Minibinder design against a Flavobacterium AraC-like DNA-binding protein

Target sequence: MFKQKFDAHMKKSQVPTVAIKTIKKGIPDINEDTVALLLKQLEKFERDKKFLKKDVTLGTLSNAFGCNSKYLSQIIYHYREKNFTKYINDLKVDYIVSLLKTDKMLRNYTNTALAEEAGFSSTQRFTNAFRSNTEMPPTFFIEELKKVPS

Starting binder: QLTADDLSSEEYQRRFRIWALENRGDDYQGGPLPVDLDDINIDDYSDSALDRFEAYVDAALAAEAQ

This is the structural model for those sequences.
């Protein structure tokens, strides 16, 4: 079961995704200029990897953006198609997966150490998020990575 | 002292689903609220909800050790 999931995951990451600029409609209850500003802030948040901080919550991030949390939640749901928890967890898992593919020393880390590196508050939350994202446990993913030719 | 981090992933998820069914609505981020155990997805809950769940589990594990 997990081997097929691993193979699918590696195929997906080898195919470059053509960035399609999709102009989505605004959110009816939010001014378009406000949406554009919040999207810029969200994109910067993603680029700067600020999701790795352990204290990132809907409240702390909305305060940092200078908006109410309902607006931020709506922006994330509309433009990233995820609730806030899934959105943050997927960013963290995608980050650690990317590092695991390129940093062989990281593959020797415990799940607890990987959770710290990815900014999770507990190992359980890391392993849950990792399975939700990759459909396999971290230990299986790492062992299969070691078999892939560099 | 045993804590939530000491549970297997399977036992953590099992306890979470029971707890979440009894603690409906708080920090829930999904669509319609779940009506049974099979509908509960941990990804629909905030870190604040998980903090409360883990505190609940830690207390239960401490009581079991007595």
């Amino acid at each position: 079961m997990f081997k097929q999931k691993f193979d699918a995951h590696m195929k997906k990451s080898q195919v470059p995704t053509v960035a399609i600029k999709t102009i989505k409609k605004g959110i009816p209850d939010i001014n378009e200029d406000t949406v554009a500003l919040l999207l810029k802030q969200l994109e910067k948040f993603e680029r700067d990897k600020k999701f790795l901080k352990k204290d990132v919550t809907l409240g702390t991030l909305s305060n940092a953006f200078g908006c109410n949390s309902k607006y931020l939640s709506q922006i994330i749901y509309h433009y990233r198609e995820k609730n806030f928890t899934k959105y943050i967890n997927d960013l963290k898992v995608d980050y650690i997966v990317s590092l695991l593919k390129t940093d062989k020393m990281l593959r020797n880390y415990t799940n607890t150490a990987l959770a710290e590196e990815a900014g999770f508050s507990s190992t359980q939350r890391f392993t849950n998020a990792f399975r939700s994202n990759t459909e396999m446990p971290p230990t299986f993913f790492i062992e299969e990575l070691k078999k892939v030719p560099s | 002292q045993l804590t939530a981090d000491d549970l297997s992933s399977e036992e953590y998820q099992r306890r979470f689903r029971i707890w979440a069914l009894e603690n409906r609505g708080d920090d829930y981020q999904g669509g319609p609220l779940p009506v049974d155990l099979d509908d509960i997805n941990i990804d629909d809950y905030s870190d604040s909800a998980l903090d409360r769940f883990e505190a609940y589990v830690d207390a239960a594990l401490a009581a079991e050790a007595q």

Every structure described here, and every gain, loss or lack of change, was estimated by computation rather than measured.

Trial 1. The binder received D51L in helix 2. The starting design, which served as the baseline, had no reliable placement on the target, so D51 had no assignable partner. Predicted affinity was lower. The variant could not be placed either, leaving no contacts to explain the cost of exchanging a carboxylate for a hydrophobic side chain.

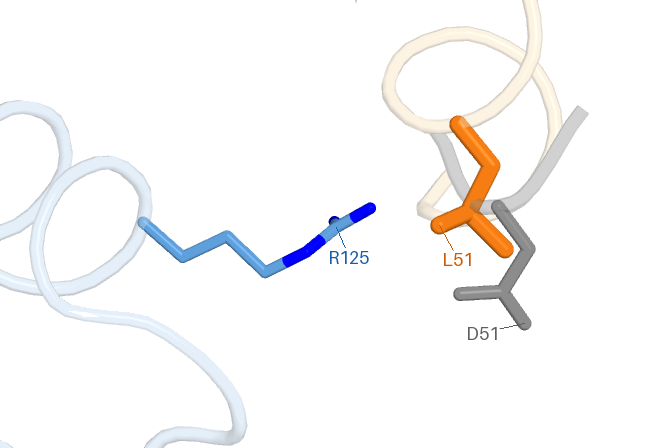
Binder mutation D51L and target R125, with the old side chain in gray, the new one in orange and the target residue in blue. Here and below, any dashes link polar atoms that lie close in one sampled model; some don't hold up in repeat predictions, and the text doesn't count them.

Trial 2. D43E lengthened an acidic side chain in a binder loop, and E54D shortened one in helix 2. Neither original residue had known contacts. The pair ranked about level with the baseline and was not kept. Both mutations preserved charge, and the binding mode remained unresolved.

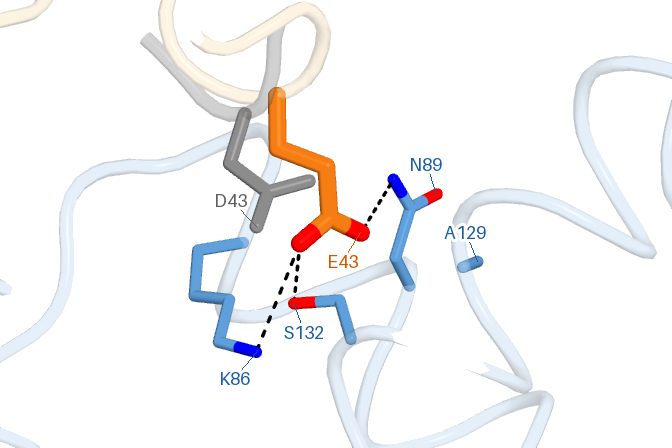
Binder mutation D43E with target K86, N89, A129 and S132.

Trial 3. A4L enlarged a binder loop residue, while L50D put a charge in place of a leucine in helix 2. No partners could be assigned to A4 or L50. Together the mutations were predicted to diminish binding. The variant also lacked a dependable pose, so the loss could not be traced to either position.

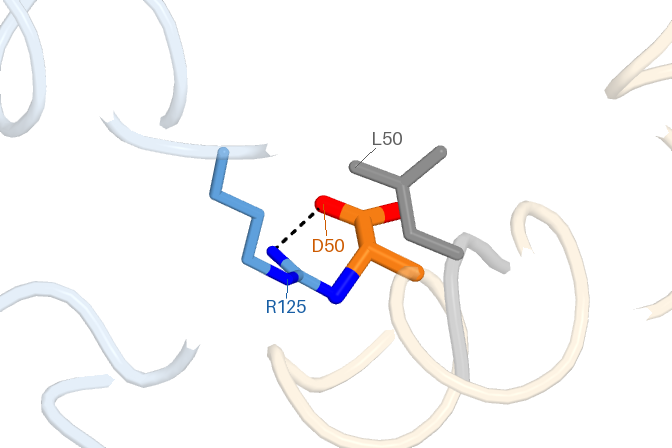
Binder mutation L50D with target R125.

Trial 4. Q29E replaced a binder loop amide, whose contacts were unknown, with a carboxylate of similar size. Predicted affinity was essentially unchanged, and the baseline stayed. The added charge alone did not settle the binder on the target.

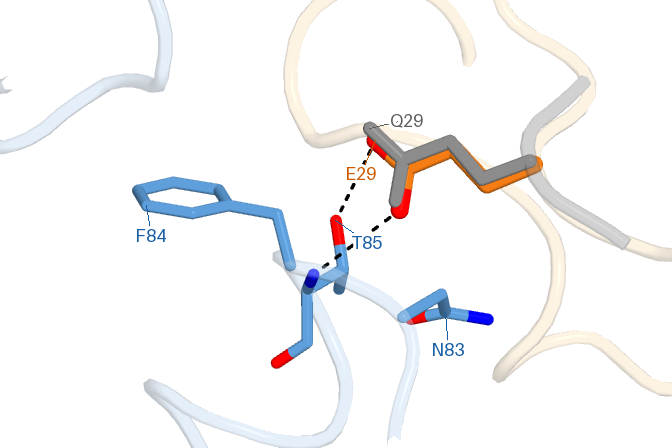
Binder mutation Q29E with target N83, F84 and T85.

Trial 5. D44N neutralized a binder loop aspartate that had no established partner. The variant ranked about the same and was not carried forward. In the model, N44 grazed target N83, a contact perhaps too marginal to matter.

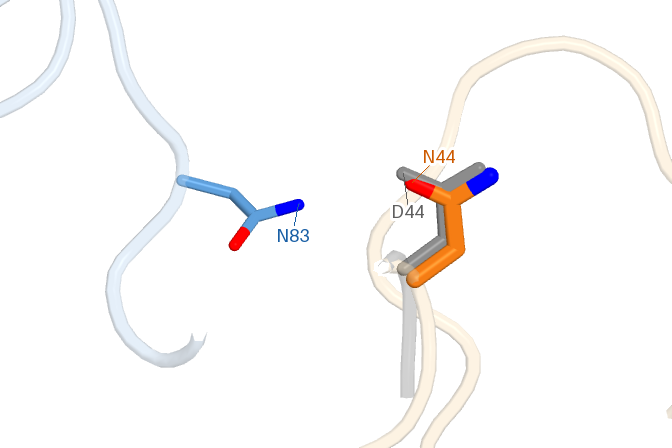
Binder mutation D44N with target N83.

Trial 6. A4T added a branched polar side chain near the binder's N-terminus, and E54W put a large aromatic ring on helix 2. The contacts of A4 and E54 were undefined. This combination ranked lower than the baseline. No trustworthy interface emerged to suggest a cause.

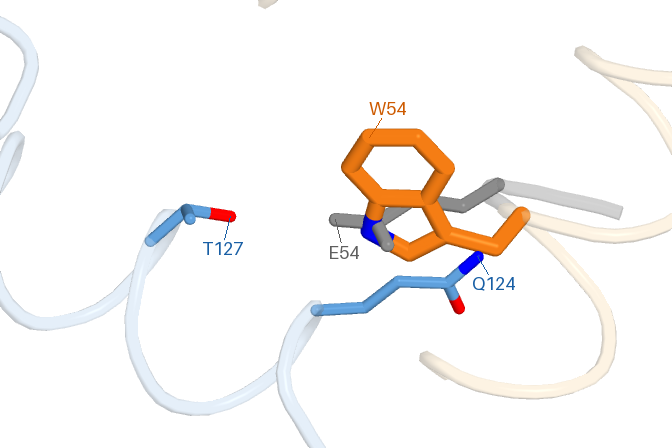
Binder mutation E54W with target Q124 and T127, the old binder superimposed on the new pose.

Trial 7. The binder loop mutations Q29E and I42L were combined with D47Q in helix 2, all at positions without established contacts. Predicted affinity was higher, and the variant became the baseline. The binder now had a defined pose. E29 lay against target N83 and hydrogen bonded to the backbone and side chain of target T85, L42 rested on target N128, and Q47 hydrogen bonded to target R125. A carboxylate suits the backbone NH and hydroxyl of a threonine, but Q29E alone had been neutral. The gain therefore seemed to need at least one of the other mutations, with or without help from E29.

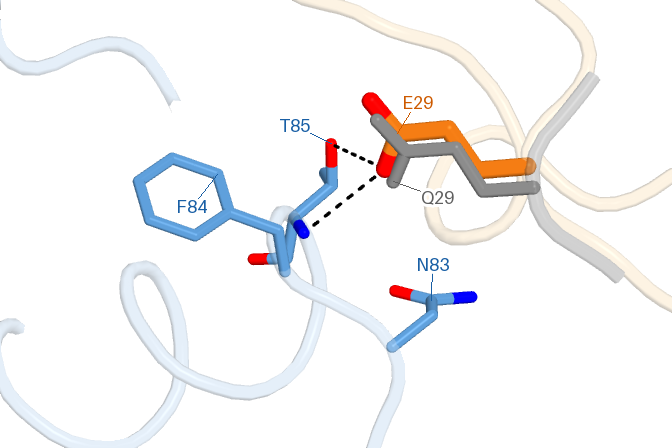
Binder mutation Q29E beside target N83, F84 and T85.

Trial 8. A4G, S8A and E29M altered the binder's loops. In the baseline, the backbone of A4 hydrogen bonded to target Q124, S8 brushed the same residue, and E29 engaged target N83 and T85. The variant ranked far lower and lost its defined pose. Glycine may have loosened the N-terminal loop, and methionine could not reproduce the carboxylate's hydrogen bonds, but the individual effects were not separated.

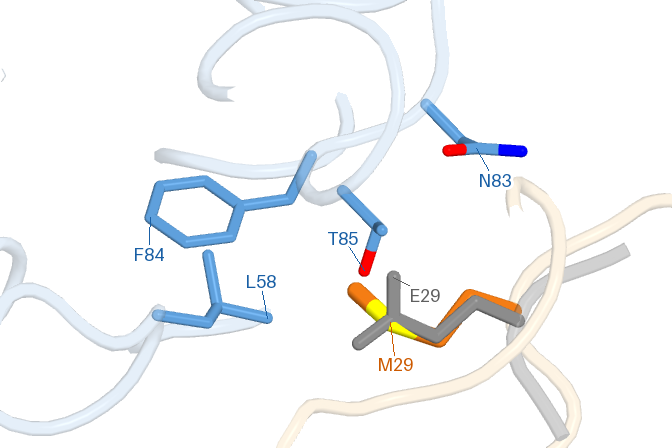
Binder mutation E29M with target L58, N83, F84 and T85.

Trial 9. E29R reversed the charge of the binder residue facing target N83 and T85. Alongside it, E54S removed a carboxylate that hydrogen bonded to target S122 and formed a salt bridge with target R125. The pair was predicted to diminish binding greatly, and the binder could no longer be placed reliably. Loss of the salt bridge was a plausible cause, as was a poor fit for the bulky, positive arginine.

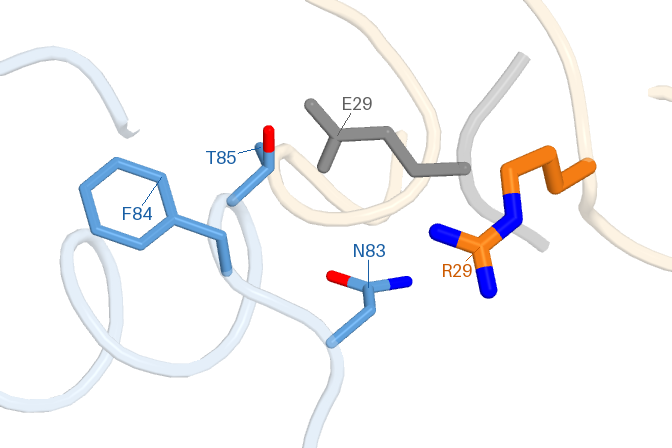
Binder mutation E29R with target N83, F84 and T85, the variant superimposed on the earlier design's pose.

Trial 10. D51S replaced the helix 2 aspartate that formed a salt bridge with target R125. Predicted affinity was lower. S51 still hydrogen bonded to that arginine, while elsewhere binder D43 lost its contact with target K86. A neutral hydroxyl was apparently a poor substitute for a negative charge beside the guanidinium group. The decline with D51L agreed with this reading, although no pose had been available then.

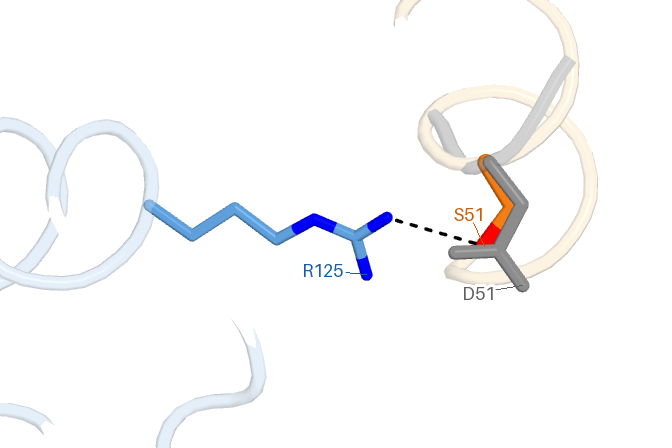
Binder mutation D51S with target R125.

Trial 11. D5T changed the binder's N-terminal loop. D5 nestled against target S122 and T123, hydrogen bonding to the T123 side chain and to the target backbone at T123 and Q124. This single mutation ranked far lower and left the binding mode uncertain. The aspartate probably served as an anchor: a carboxylate can accept hydrogen bonds from several neighbouring donors at once, which a neutral, branched threonine cannot readily match.

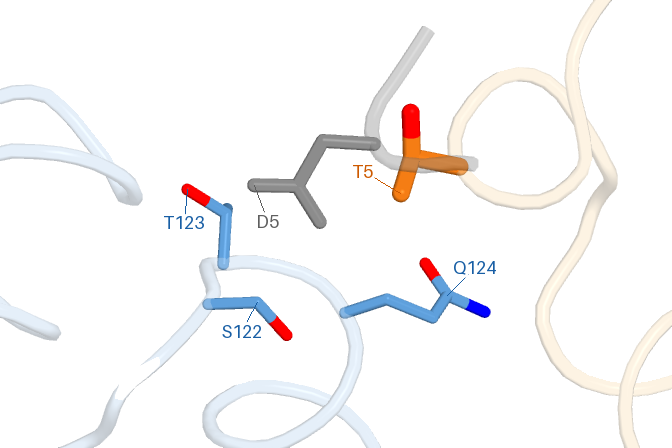
Binder mutation D5T with target S122, T123 and Q124.

Trial 12. A4D added a charge where the binder's backbone bonded to target Q124, and Q47N shortened the helix 2 amide that bonded to target R125. Predicted affinity was much lower, and no dependable pose remained. Asparagine may have been too short to reach the arginine, or another acid next to binder D5 may have disturbed the loop. The trial did not distinguish these possibilities.

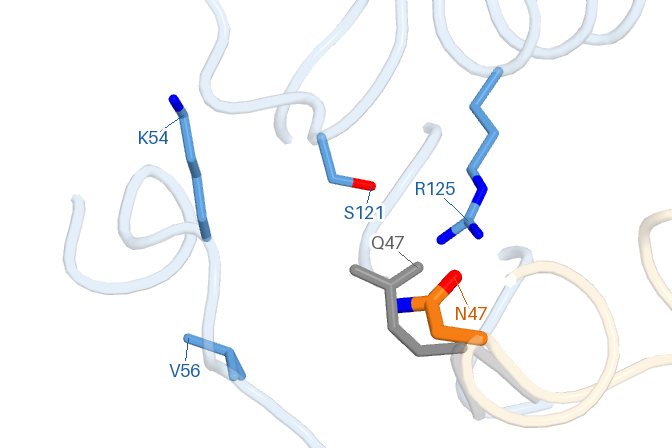
Binder mutation Q47N with target K54, V56, S121 and R125.

Trial 13. S9P in binder helix 1 was paired with N41S in a loop. S9 had only a glancing contact with target Q124, as did N41 with target N128. The pair was predicted to boost binding and entered the baseline. P9 still skimmed target Q124, S41 had no persistent partner, and binder Q13 lost a hydrogen bond to target N128, so the contacts did not explain the gain. Proline may have stabilized the start of the helix, though its effect was not isolated.

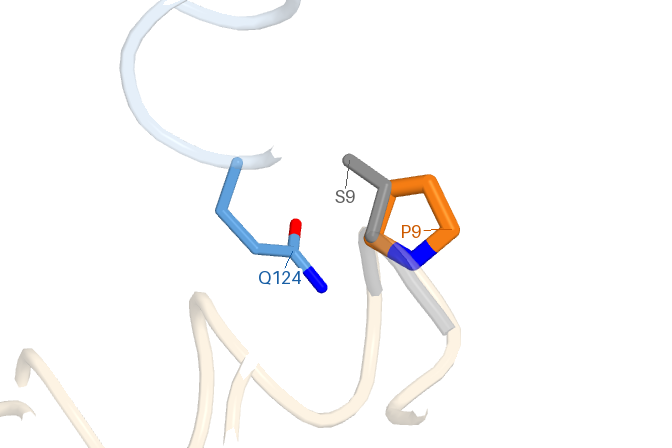
Binder mutation S9P with target Q124.

Trial 14. Y12F and Q13D in binder helix 1 were made together with E29R. Y12 leaned on target Q124, Q13 lightly touched target N128, and E29 hydrogen bonded to target T85. The variant ranked far lower, and its position on the target became unclear. Both designs containing R29 had now fared badly, but each carried other mutations. Here, removal of the tyrosine hydroxyl or the new charge at position 13 could also have been responsible.

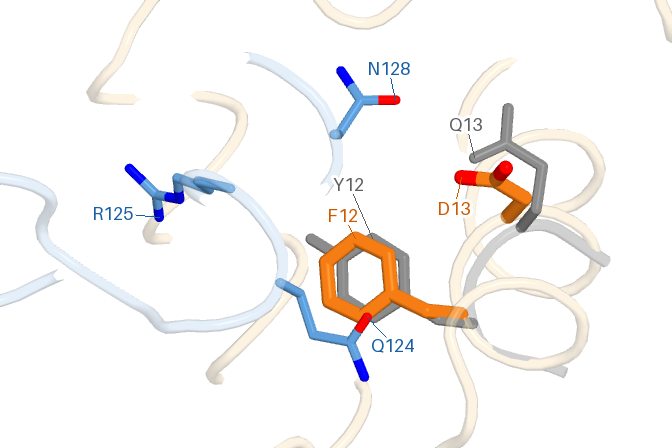
Binder mutations Y12F and Q13D with target Q124, R125 and N128, the variant superimposed on the earlier design's pose.

Trial 15. E29S put a short, neutral side chain in place of the binder glutamate that bonded to the backbone and hydroxyl of target T85. Predicted affinity was about the same, and the baseline kept E29. S29 made no lasting contact with the target, which suggested that the glutamate's hydrogen bonds added little net benefit, perhaps because they only repaid the cost of shedding water. Their loss alone was thus unlikely to explain the large declines in the variants containing M29 or R29.

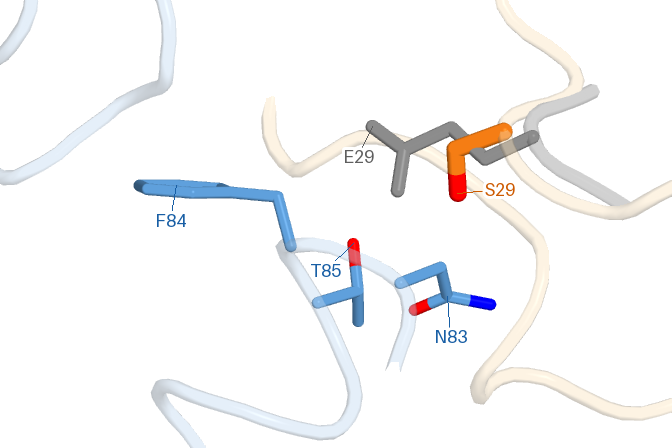
Binder mutation E29S with target N83, F84 and T85.

Trial 16. D36P and D44N each removed a negative charge from the binder's long loop. D36 had no regular contact with the target, whereas D44 hydrogen bonded to target N83. The variant ranked higher and became the baseline. P36 likewise had no regular partner, N44 kept the bond to target N83, and binder Q13 regained its bond to target N128. Proline may have helped to shape the loop. D44N alone had been neutral, but in the starting design, so a contribution here could not be excluded.

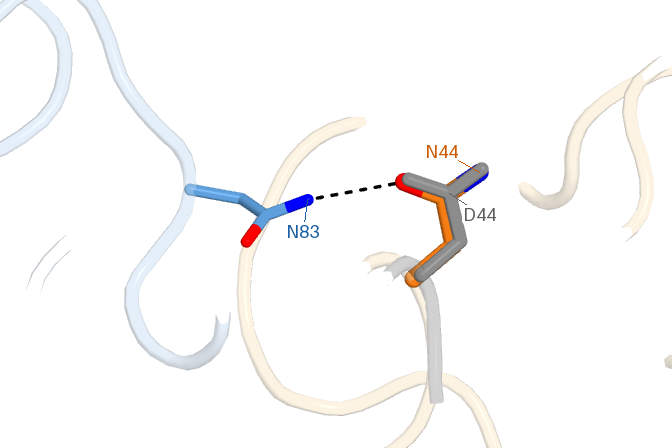
Binder mutation D44N beside target N83.

Trial 17. G31P replaced a flexible binder loop glycine that made no consistent contact with the target. The mutation was predicted to boost binding and was kept. P31 did not engage the target steadily either, but nearby binder E29 gained a hydrogen bond from its backbone to target N83. By restricting backbone rotation, proline probably favored a loop conformation suited to that part of the target.

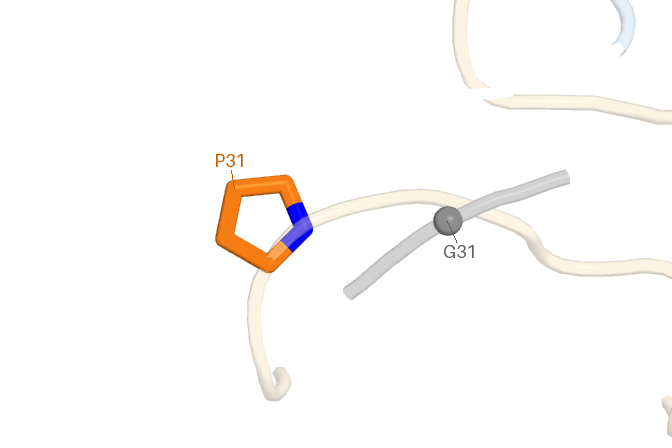
Binder mutation G31P, the old binder superimposed on the new pose, with no target residue near enough to be drawn.

The best design was the product of trial 17, carrying S9P, Q29E, G31P, D36P, N41S, I42L, D44N and D47Q. It ranked far higher than the starting binder, and its interface was predicted with confidence.

Final binder: QLTADDLSPEEYQRRFRIWALENRGDDYEGPPLPVPLDDISLDNYSQSALDRFEAYVDAALAAEAQ

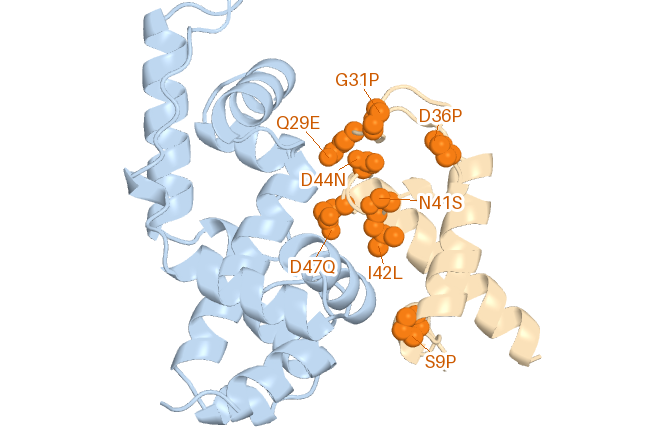
The final complex, with the target in pale blue, the binder in pale orange and the side chains that differ from the start as orange spheres.

The predictions favored a largely polar interface centred on target S122 to R125. The clearest preferences were for aspartate at binder position 5, accepting hydrogen bonds from target T123 and Q124, and an acid at binder position 51, paired with target R125. That arginine was also held by the carboxylate of binder E54, the amide of Q47, and the backbone and hydrophobic bulk of L50, although these positions were only mutated in combinations. Target Q124 met binder Y12 and the backbones of binder A4 and L7.

Further along the site, binder Q13 and L42 met target N128, and binder D43 bonded to target S132. Target N83 and T85 were engaged by binder E29 and residues 43 to 45, partly through the binder's backbone, and serine served about as well as glutamate at position 29. The predictions also favored proline outside the main contacts, demonstrably at binder position 31 and possibly at 9 and 36.

They argued most directly against threonine at binder position 5 and against removing the charge at 51. Replacing binder A4, placing arginine or methionine at 29, shortening Q47, making position 50 acidic and removing the acid at 54 also appeared in lower-ranked designs, but always alongside other mutations, so they remained less certain things to avoid.